Researcher: What is the starting design, and how does it sit on its target, the YjcQ protein from Bacillota?

Target sequence: MELDAKQKVLLAIYTEYQKDLPDMEREISFKNLDLDNKIFRIAIDKLQNEQMINGATIIRGGNSHIPLHVNVGDIKMTRQGIDFVEQKLQIDRTLTGVEKVKVISQNATKWGWEQLKDLAAKVLSEMLK

Starting minibinder: SRTITYNITIDEDDIEDHFREVREKAGEVIITRKIIGGTTWYIVIYRNAQGDWVILIVEVRPN

Modelled complex:
């Protein structure tokens, strides 16, 4: 299964969203996801325009459509975004948040996407306290 | 027409690249540096494509 940059960002947000107290500002960054900064900002902008997420603040320049900065701290998943991720990854919607993150952790290893594996492990650790 | 203020946080390592991109994409920009209580801040002022004034209050996160 191949994921483009936009889908990678969405899946990371979905994973963090499973926590009772998500911290998008700390966890959702181009550095943590090992993405180019510009690609990351464009991905957030696209995901919001496609209604997969909401609550991002998109800060634009005077003469470019590419965002200068994105604030991610207030991002929430939409129902459409949740449905897309769960359908794409074949995640049973009736699973608990912990179970969903376990599925993500197992698949991240298969995809060789270490940044997602690290995120999922951190999320599981916090949820199982 | 209007003034929009944003609060943003940028890692110290990224500040130089951020300002290069701001100057490139925002045109004429005013950037003022302040140190308050040991924390570095920037006030960035420019006009967006809609003609609004944008003020970025930038907190620098040290390494």
């Amino acid at each position: 299964m191949e994921l483009d940059a936009k889908q990678k960002v969405l899946l990371a947000i979905y994973t963090e969203y499973q926590k009772d107290l998500p911290d998008m500002e700390r966890e959702i960054s181009f550095k943590n996801l090992d993405l180019d900064n510009k690609i990351f900002r464009i991905a957030i902008d696209k995901l919001q325009n496609e209604q997969m997420i909401n609550g991002a603040t998109i800060i634009r320049g005077g003469n470019s459509h590419i965002p200068l900065h994105v604030n991610v701290g207030d991002i929430k998943m939409t129902r459409q975004g949740i449905d897309f991720v769960e359908q794409k990854l074949q995640i049973d919607r009736t699973l608990t948040g912990v179970e969903k993150v376990k599925v993500i952790s197992q698949n991240a290893t298969k995809w060789g996407w270490e940044q997602l594996k690290d995120l999922a492990a951190k999320v599981l650790s916090e949820m199982l306290k | 027409s209007r003034t929009i203020t944003y609060n943003i946080t940028i890692d110290e390592d990224d500040i130089e690249d951020h300002f290069r991109e701001v100057r490139e994409k925002a045109g004429e920009v005013i950037i003022t540096r302040k140190i308050i209580g040991g924390t570095t801040w920037y006030i960035v002022i420019y006009r967006n494509a809609q003609g609004d004034w944008v003020i970025l209050i930038v907190e620098v996160r040290p390494n």

Modeller: Its first strand lies along the target's strands, with Y6 against T57 and I59, the N7 backbone hydrogen-bonded to N71, and I8 on H69. Binder D11 and D14 pair with target K31, and binder E21 with target R41. Binder K25, Y46 and A49 gather around the target's R60–S64 loop and nearby L68. All structures and binding effects here are computed and would need experiments to confirm them.

Researcher: Take each mutant against the best design so far, the parent. How does H18→Y/A49→R fare?

Modeller: It is predicted to fare worse. Y18, like the histidine, only grazes target L68. R49 keeps the contact with target G62 and adds a hydrogen bond to H65, so the contacts don't explain the decline.

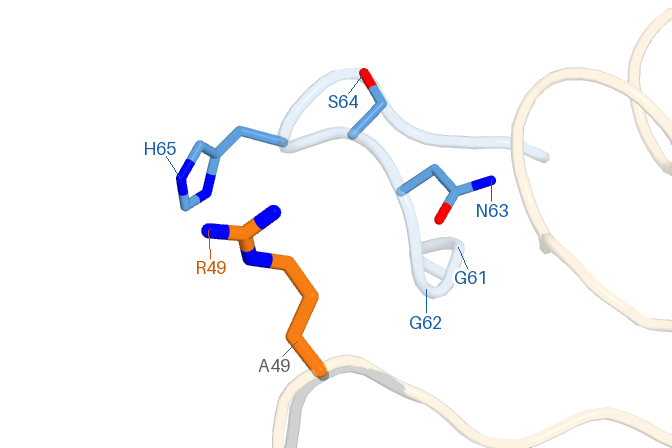
A49→R beside target G61–H65, with the old side chain gray, the new one orange and target residues blue. Here and below, any dashes link polar atoms that lie close in one sampled model; the text follows the consensus of the predictions, so the two can differ.

Researcher: Is E21→M bad news for binding?

Modeller: Yes, very bad news in the prediction, which finds no reliable placement for the binder. Methionine cannot make glutamate's salt bridge to target R41, suggesting that this charge pair helps anchor the binder's helix.

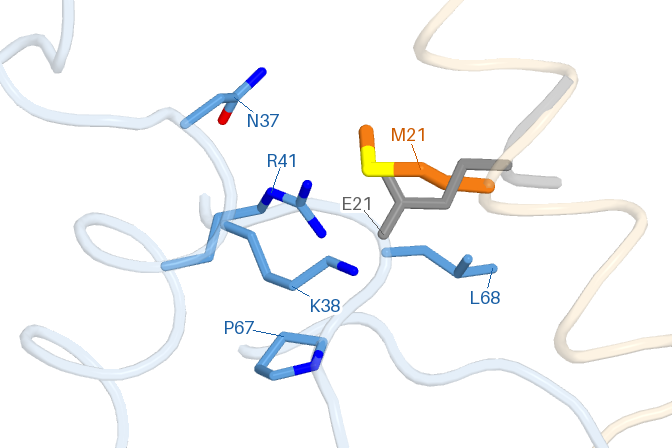
E21→M laid onto the parent's pose, near target K38, R41 and L68.

Researcher: Does N7→M/E21→Y/L56→M compromise recognition of the target?

Modeller: Yes, predicted recognition suffers badly, and the pose is again uncertain. The swaps alter residues that met target N71, R41 and I59. Losing the acid at 21 could be enough, though the other swaps may contribute.

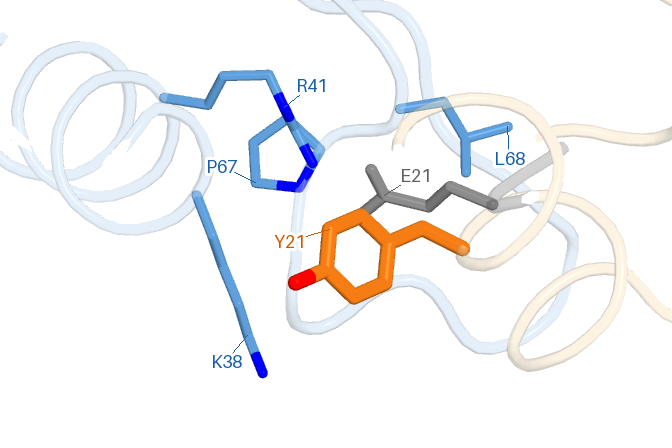
E21→Y near target K38, R41 and L68.

Researcher: What consequence does N7→R/D14→P have for binding?

Modeller: Predicted binding becomes much weaker. R7 hardly reaches target N71, P14 gives up target F30 and K31, and binder D11 loses K31 too. Proline lacks a backbone NH and may disturb the helix, but its effect isn't separated from the arginine's.

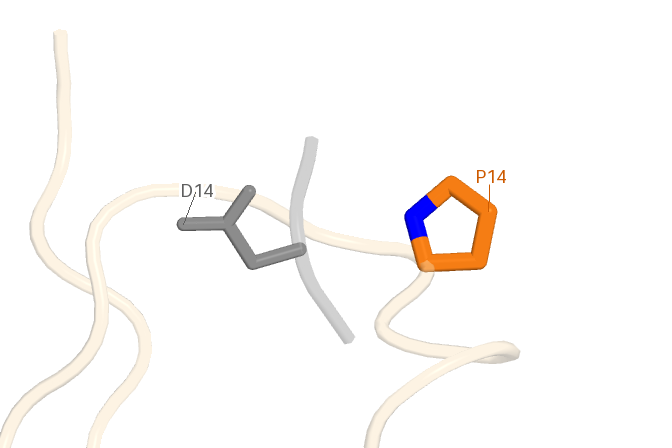
D14→P with the old binder laid onto the new pose and no target residue close enough to draw.

Researcher: How does A49→I/L56→F compare with the parent?

Modeller: It fares worse in the prediction. I49 moves from target G62 to N63, and F56 reaches target L68 as well as I59. Meanwhile binder Y6 loses T57 and binder K25 loses its backbone bond to G62. The added bulk may displace existing contacts.

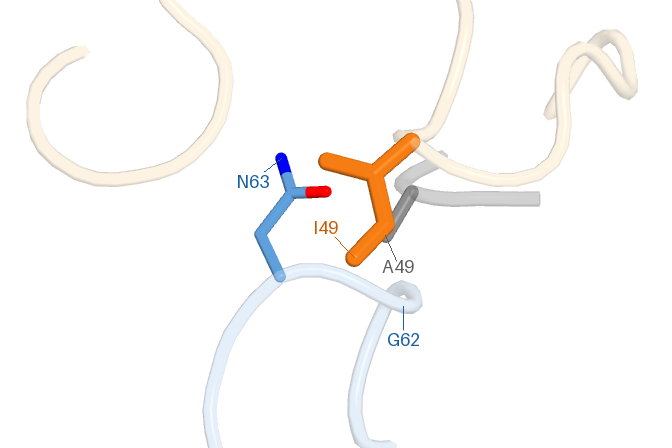
A49→I near target G62 and N63, with the old binder laid onto the new pose.

Researcher: Is N7→T/D11→V/N48→H bad news?

Modeller: Yes, it is predicted to be far worse, with no dependable pose. Valine removes the acid that paired with target K31, a plausible cost. However, the residue bonded to target N71 also changes, as does one skimming the target's loop, so the blame can't be assigned.

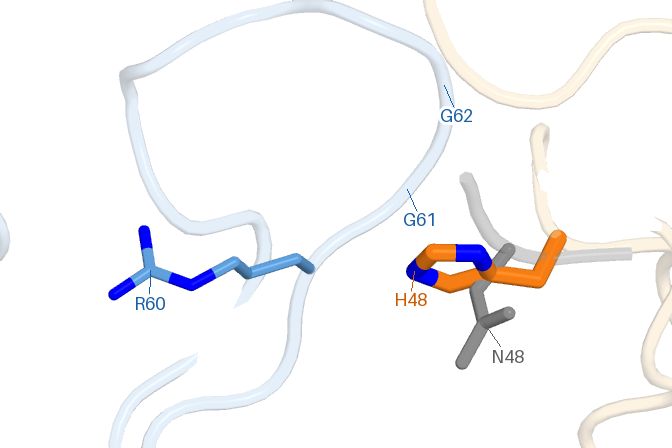
N48→H beside target R60, G61 and G62.

Researcher: Does Y46→M compromise recognition?

Modeller: No, predicted recognition improves, and this becomes the parent. Methionine gives up tyrosine's hydrogen bond to the target's R60 backbone but still rests on G61 and L68. Backbone bonds to target G62 now come from binder R47 and A49 instead of K25. A flexible side chain may let the loop settle differently in this setting.

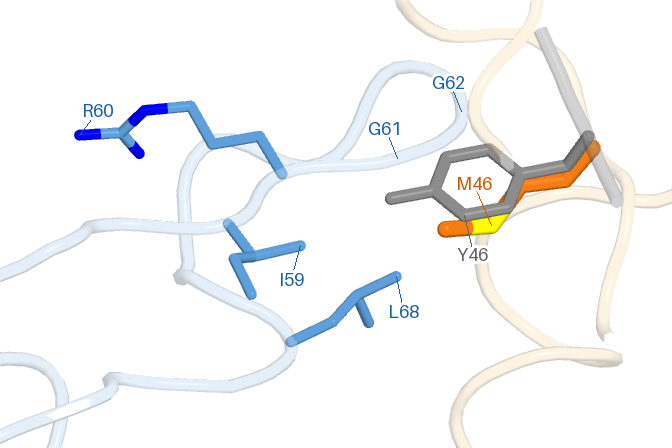
Y46→M among target I59–G62 and L68.

Researcher: What does H18→F/K25→Q do to binding?

Modeller: Binding is predicted to strengthen, and both swaps carry forward. Binder K25 sat near target K38, positive beside positive. Neutral Q25 removes that pairing and hydrogen-bonds to the target backbone at G61 and I66, while binder E21 gains a salt bridge to K38. F18 only brushes target L68 and H69, so glutamine looks the likelier contributor, though it isn't tested alone.

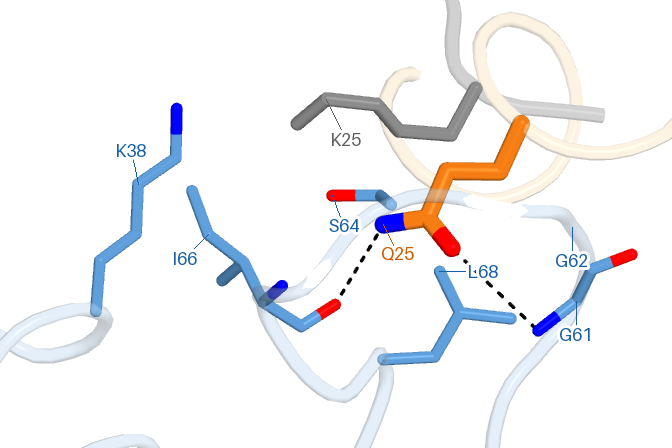
K25→Q among target K38, G61, S64, I66 and L68.

Researcher: How does E21→W fare?

Modeller: Far worse, by prediction. Tryptophan lies against target K38, I66 and L68, but the salt bridges to K38 and R41 disappear, along with binder Q25's hydrogen bonds to the loop. Nonpolar surface seems a poor substitute for charge here.

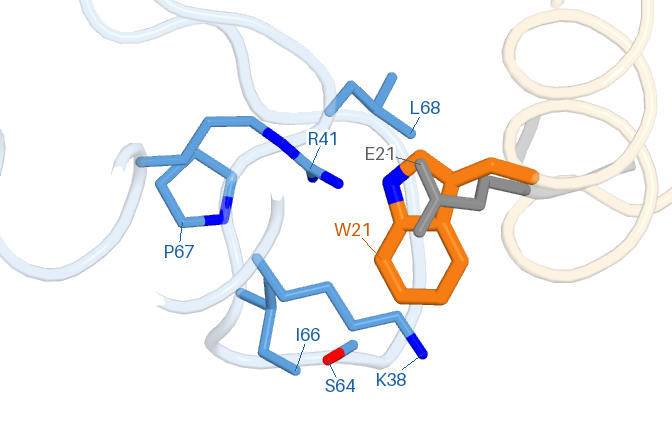
E21→W near target K38, R41, I66 and L68.

Researcher: Is E21→L/N48→S bad news?

Modeller: Yes, predicted binding is weaker. L21 trades the salt bridges for contact with target L68. The smaller S48 no longer holds against target G61, and binder Q25 and M46 stop packing there too. Either swap could carry a cost.

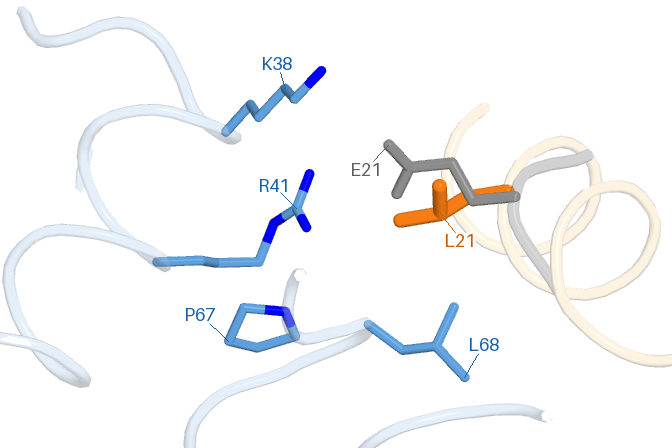
E21→L near target K38, R41 and L68.

Researcher: Does Y6→N compromise recognition?

Modeller: Yes, modelled recognition declines. Tyrosine spans target T57 and I59, whereas asparagine reaches only I59. A broad ring probably covers this strand surface better than a short polar group.

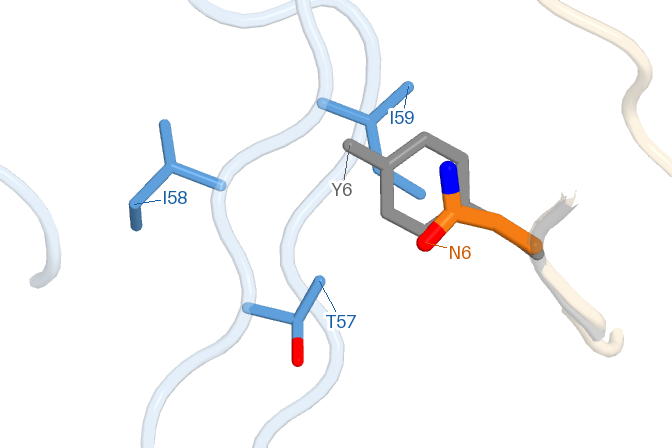
Y6→N against target T57, I58 and I59.

Researcher: What consequence does D14→V/A26→V/M46→Y have?

Modeller: Predicted binding becomes stronger, making this the new parent. V14 exchanges a salt bridge with target K31 for nonpolar contact with F30, and binder D13 takes up K31. V26 stays on target G61, the restored Y46 regains its bond to the R60 backbone, and binder F18 settles onto L68. The gain belongs to the combination, so it doesn't show that tyrosine now beats methionine.

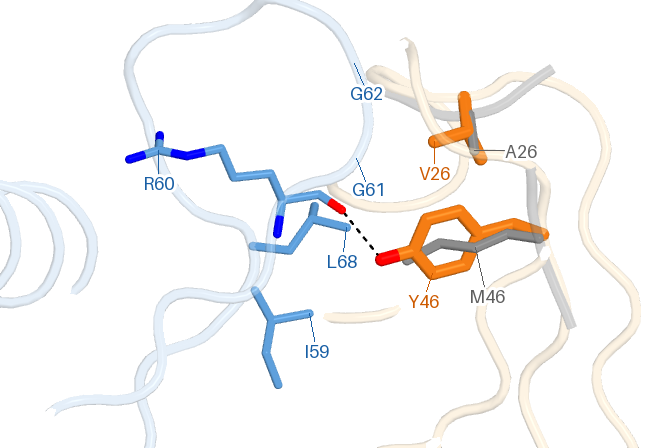
M46→Y and A26→V beside target I59–G62 and L68.

Researcher: How does Q25→F/Y46→K compare?

Modeller: It is predicted to fare far worse, and the pose shifts. Phenylalanine cannot make glutamine's side-chain hydrogen bonds and only skims the target's loop. K46 keeps none of tyrosine's hold on target R60, G61 and L68. Disturbing both positions probably loosens the grip on the loop.

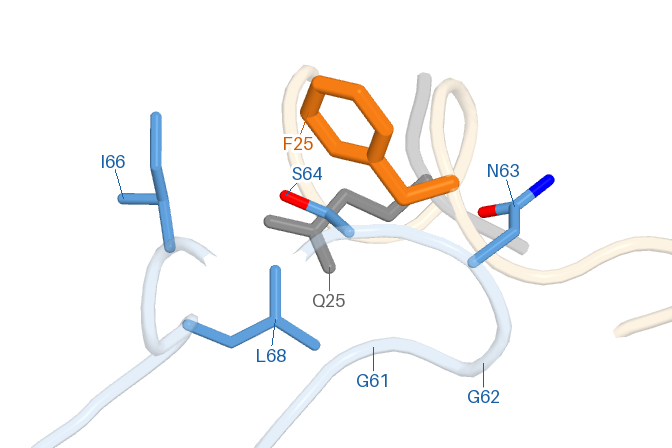
Q25→F near target G61–S64, I66 and L68.

Researcher: Is E21→R/A49→L bad news?

Modeller: Yes, binding is expected to weaken. R21 bonds to the target's L68 backbone but puts a positive charge beside R41, likely turning attraction into repulsion. L49 keeps target G62 while losing N63 and the backbone bond to G61.

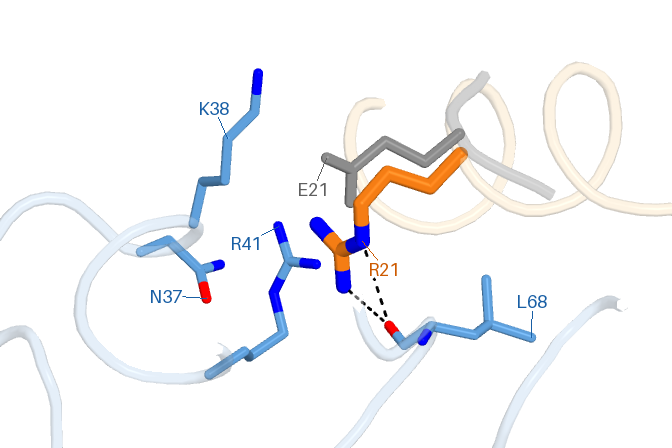
E21→R near target N37, K38, R41 and L68.

Researcher: Does F18→Y/E21→D compromise recognition?

Modeller: Yes, predicted recognition falls. D21 forms salt bridges with target K38 and R41, so the charge is retained. But Y18 only grazes target L68, binder I10 loses H69, and binder Q25 loses its bond to G62. The shorter acid, the added hydroxyl or both may upset the fit.

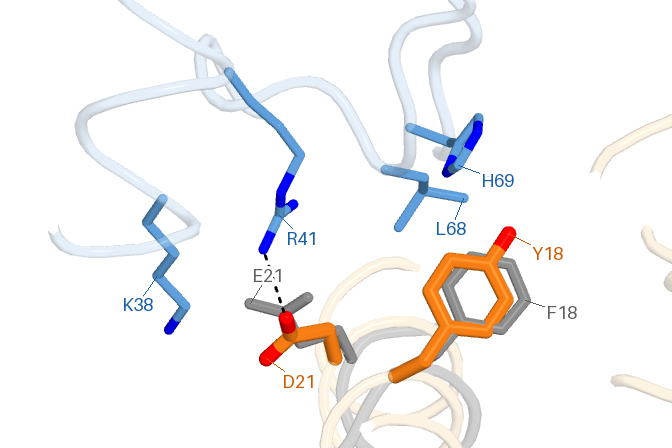
E21→D and F18→Y near target K38, R41, L68 and H69.

Researcher: What does Y6→M/F18→D do to binding?

Modeller: It becomes much weaker in the prediction. M6, like asparagine earlier, keeps target I59 but loses T57. D18 leaves target L68 and makes only glancing contact with N37 and R41. Removing both rings probably sacrifices useful nonpolar packing.

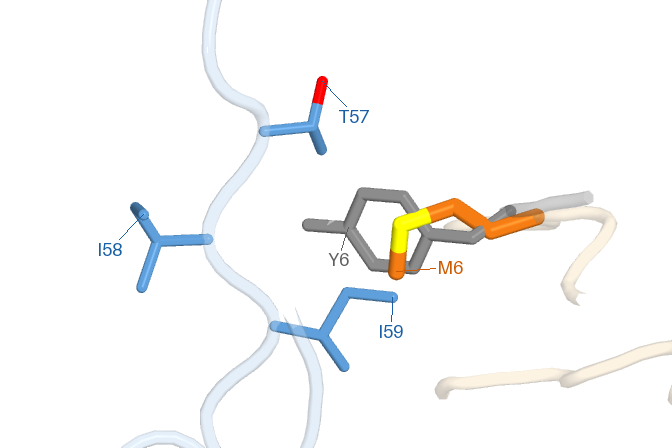
Y6→M against target T57, I58 and I59.

Researcher: How does N7→S/A49→T fare?

Modeller: About equally in the prediction, so the parent stays. S7 keeps the bond to target N71, which uses the binder's backbone and so needn't depend on asparagine. T49 preserves alanine's loop contacts and adds a hydrogen bond to the target's G62 backbone, while binder Q25 loses its own bond there.

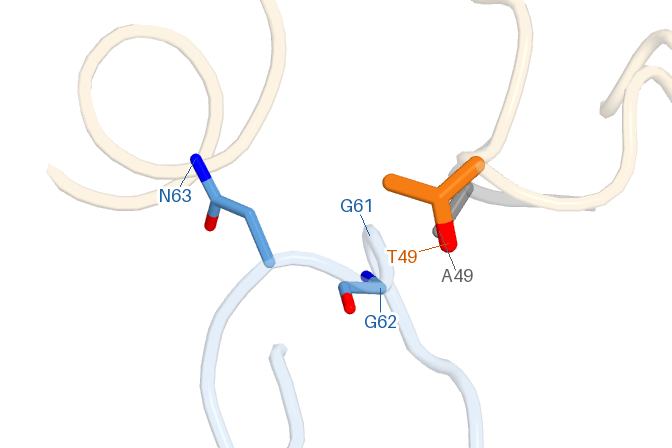
A49→T beside target G61, G62 and N63.

Researcher: Is T9→S/L56→A bad news?

Modeller: It is predicted to be neither good nor bad, and the parent is kept. Position 9 barely meets the target either way. A56 loses target I59, while binder R61 gains a salt bridge with target E25. The leucine contact may be minor, or its loss offset.

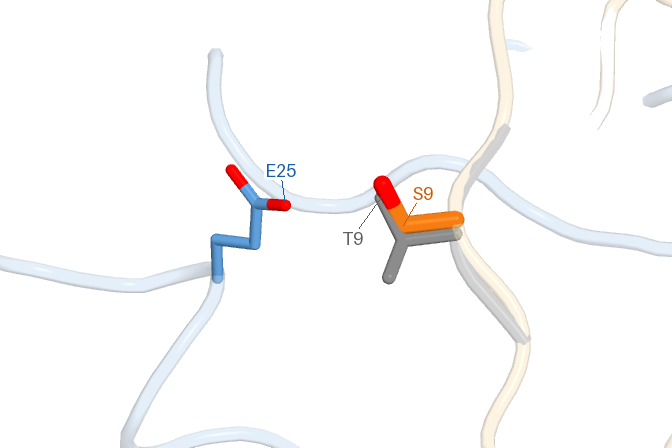
T9→S near target E25.

Researcher: Does V22→P/Q25→M compromise recognition?

Modeller: Yes, severely in the prediction, which cannot place the binder with confidence. Proline replaces a valine that rested on target L68 and may kink the helix. Methionine lacks the amide that bonded to the target's backbone. Either could be responsible.

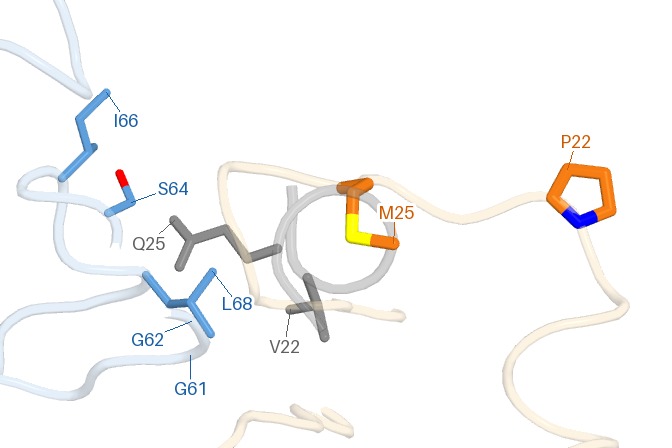
Q25→M and V22→P laid onto the parent's pose, near target G61, G62, S64, I66 and L68.

Researcher: Which design is best overall?

Modeller: The parent that emerges from D14→V/A26→V/M46→Y. With tyrosine restored at 46, it differs from the start by D14→V/H18→F/K25→Q/A26→V. It is predicted to bind far better than the start, with a confidently modelled interface.

Final sequence: SRTITYNITIDEDVIEDFFREVREQVGEVIITRKIIGGTTWYIVIYRNAQGDWVILIVEVRPN

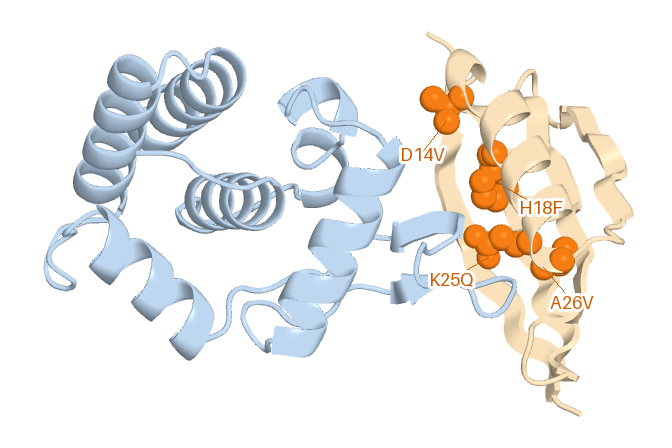
The whole final complex, with the target pale blue, the binder pale orange and side chains that differ from the start as orange spheres.

Researcher: What does this target want from a binder?

Modeller: The predictions favor glutamate at binder position 21, facing target K38 and R41, and tyrosine at 6, covering T57 and I59. Those have the clearest support from single swaps.

Evidence from combined swaps favors neutral, hydrogen-bonding glutamine at 25 for the target's loop backbone. It also favors nonpolar side chains around the helix: F18 and V22 on target L68, V14 on F30 and V26 on G61, with acids at binder 11 and 13 for target K31. Position 46 accepts tyrosine or methionine against target G61 and L68, and 49 appears to suit something small, such as alanine or threonine. Serine at 7 or 9 and alanine at 56 seem tolerated.

The predictions argue against removing or reversing the charge at 21 and against replacing the ring at 6. Less certainly, they discourage proline in the helix, lysine at 46, large side chains at 49, and exchanging glutamine at 25 for a nonpolar residue.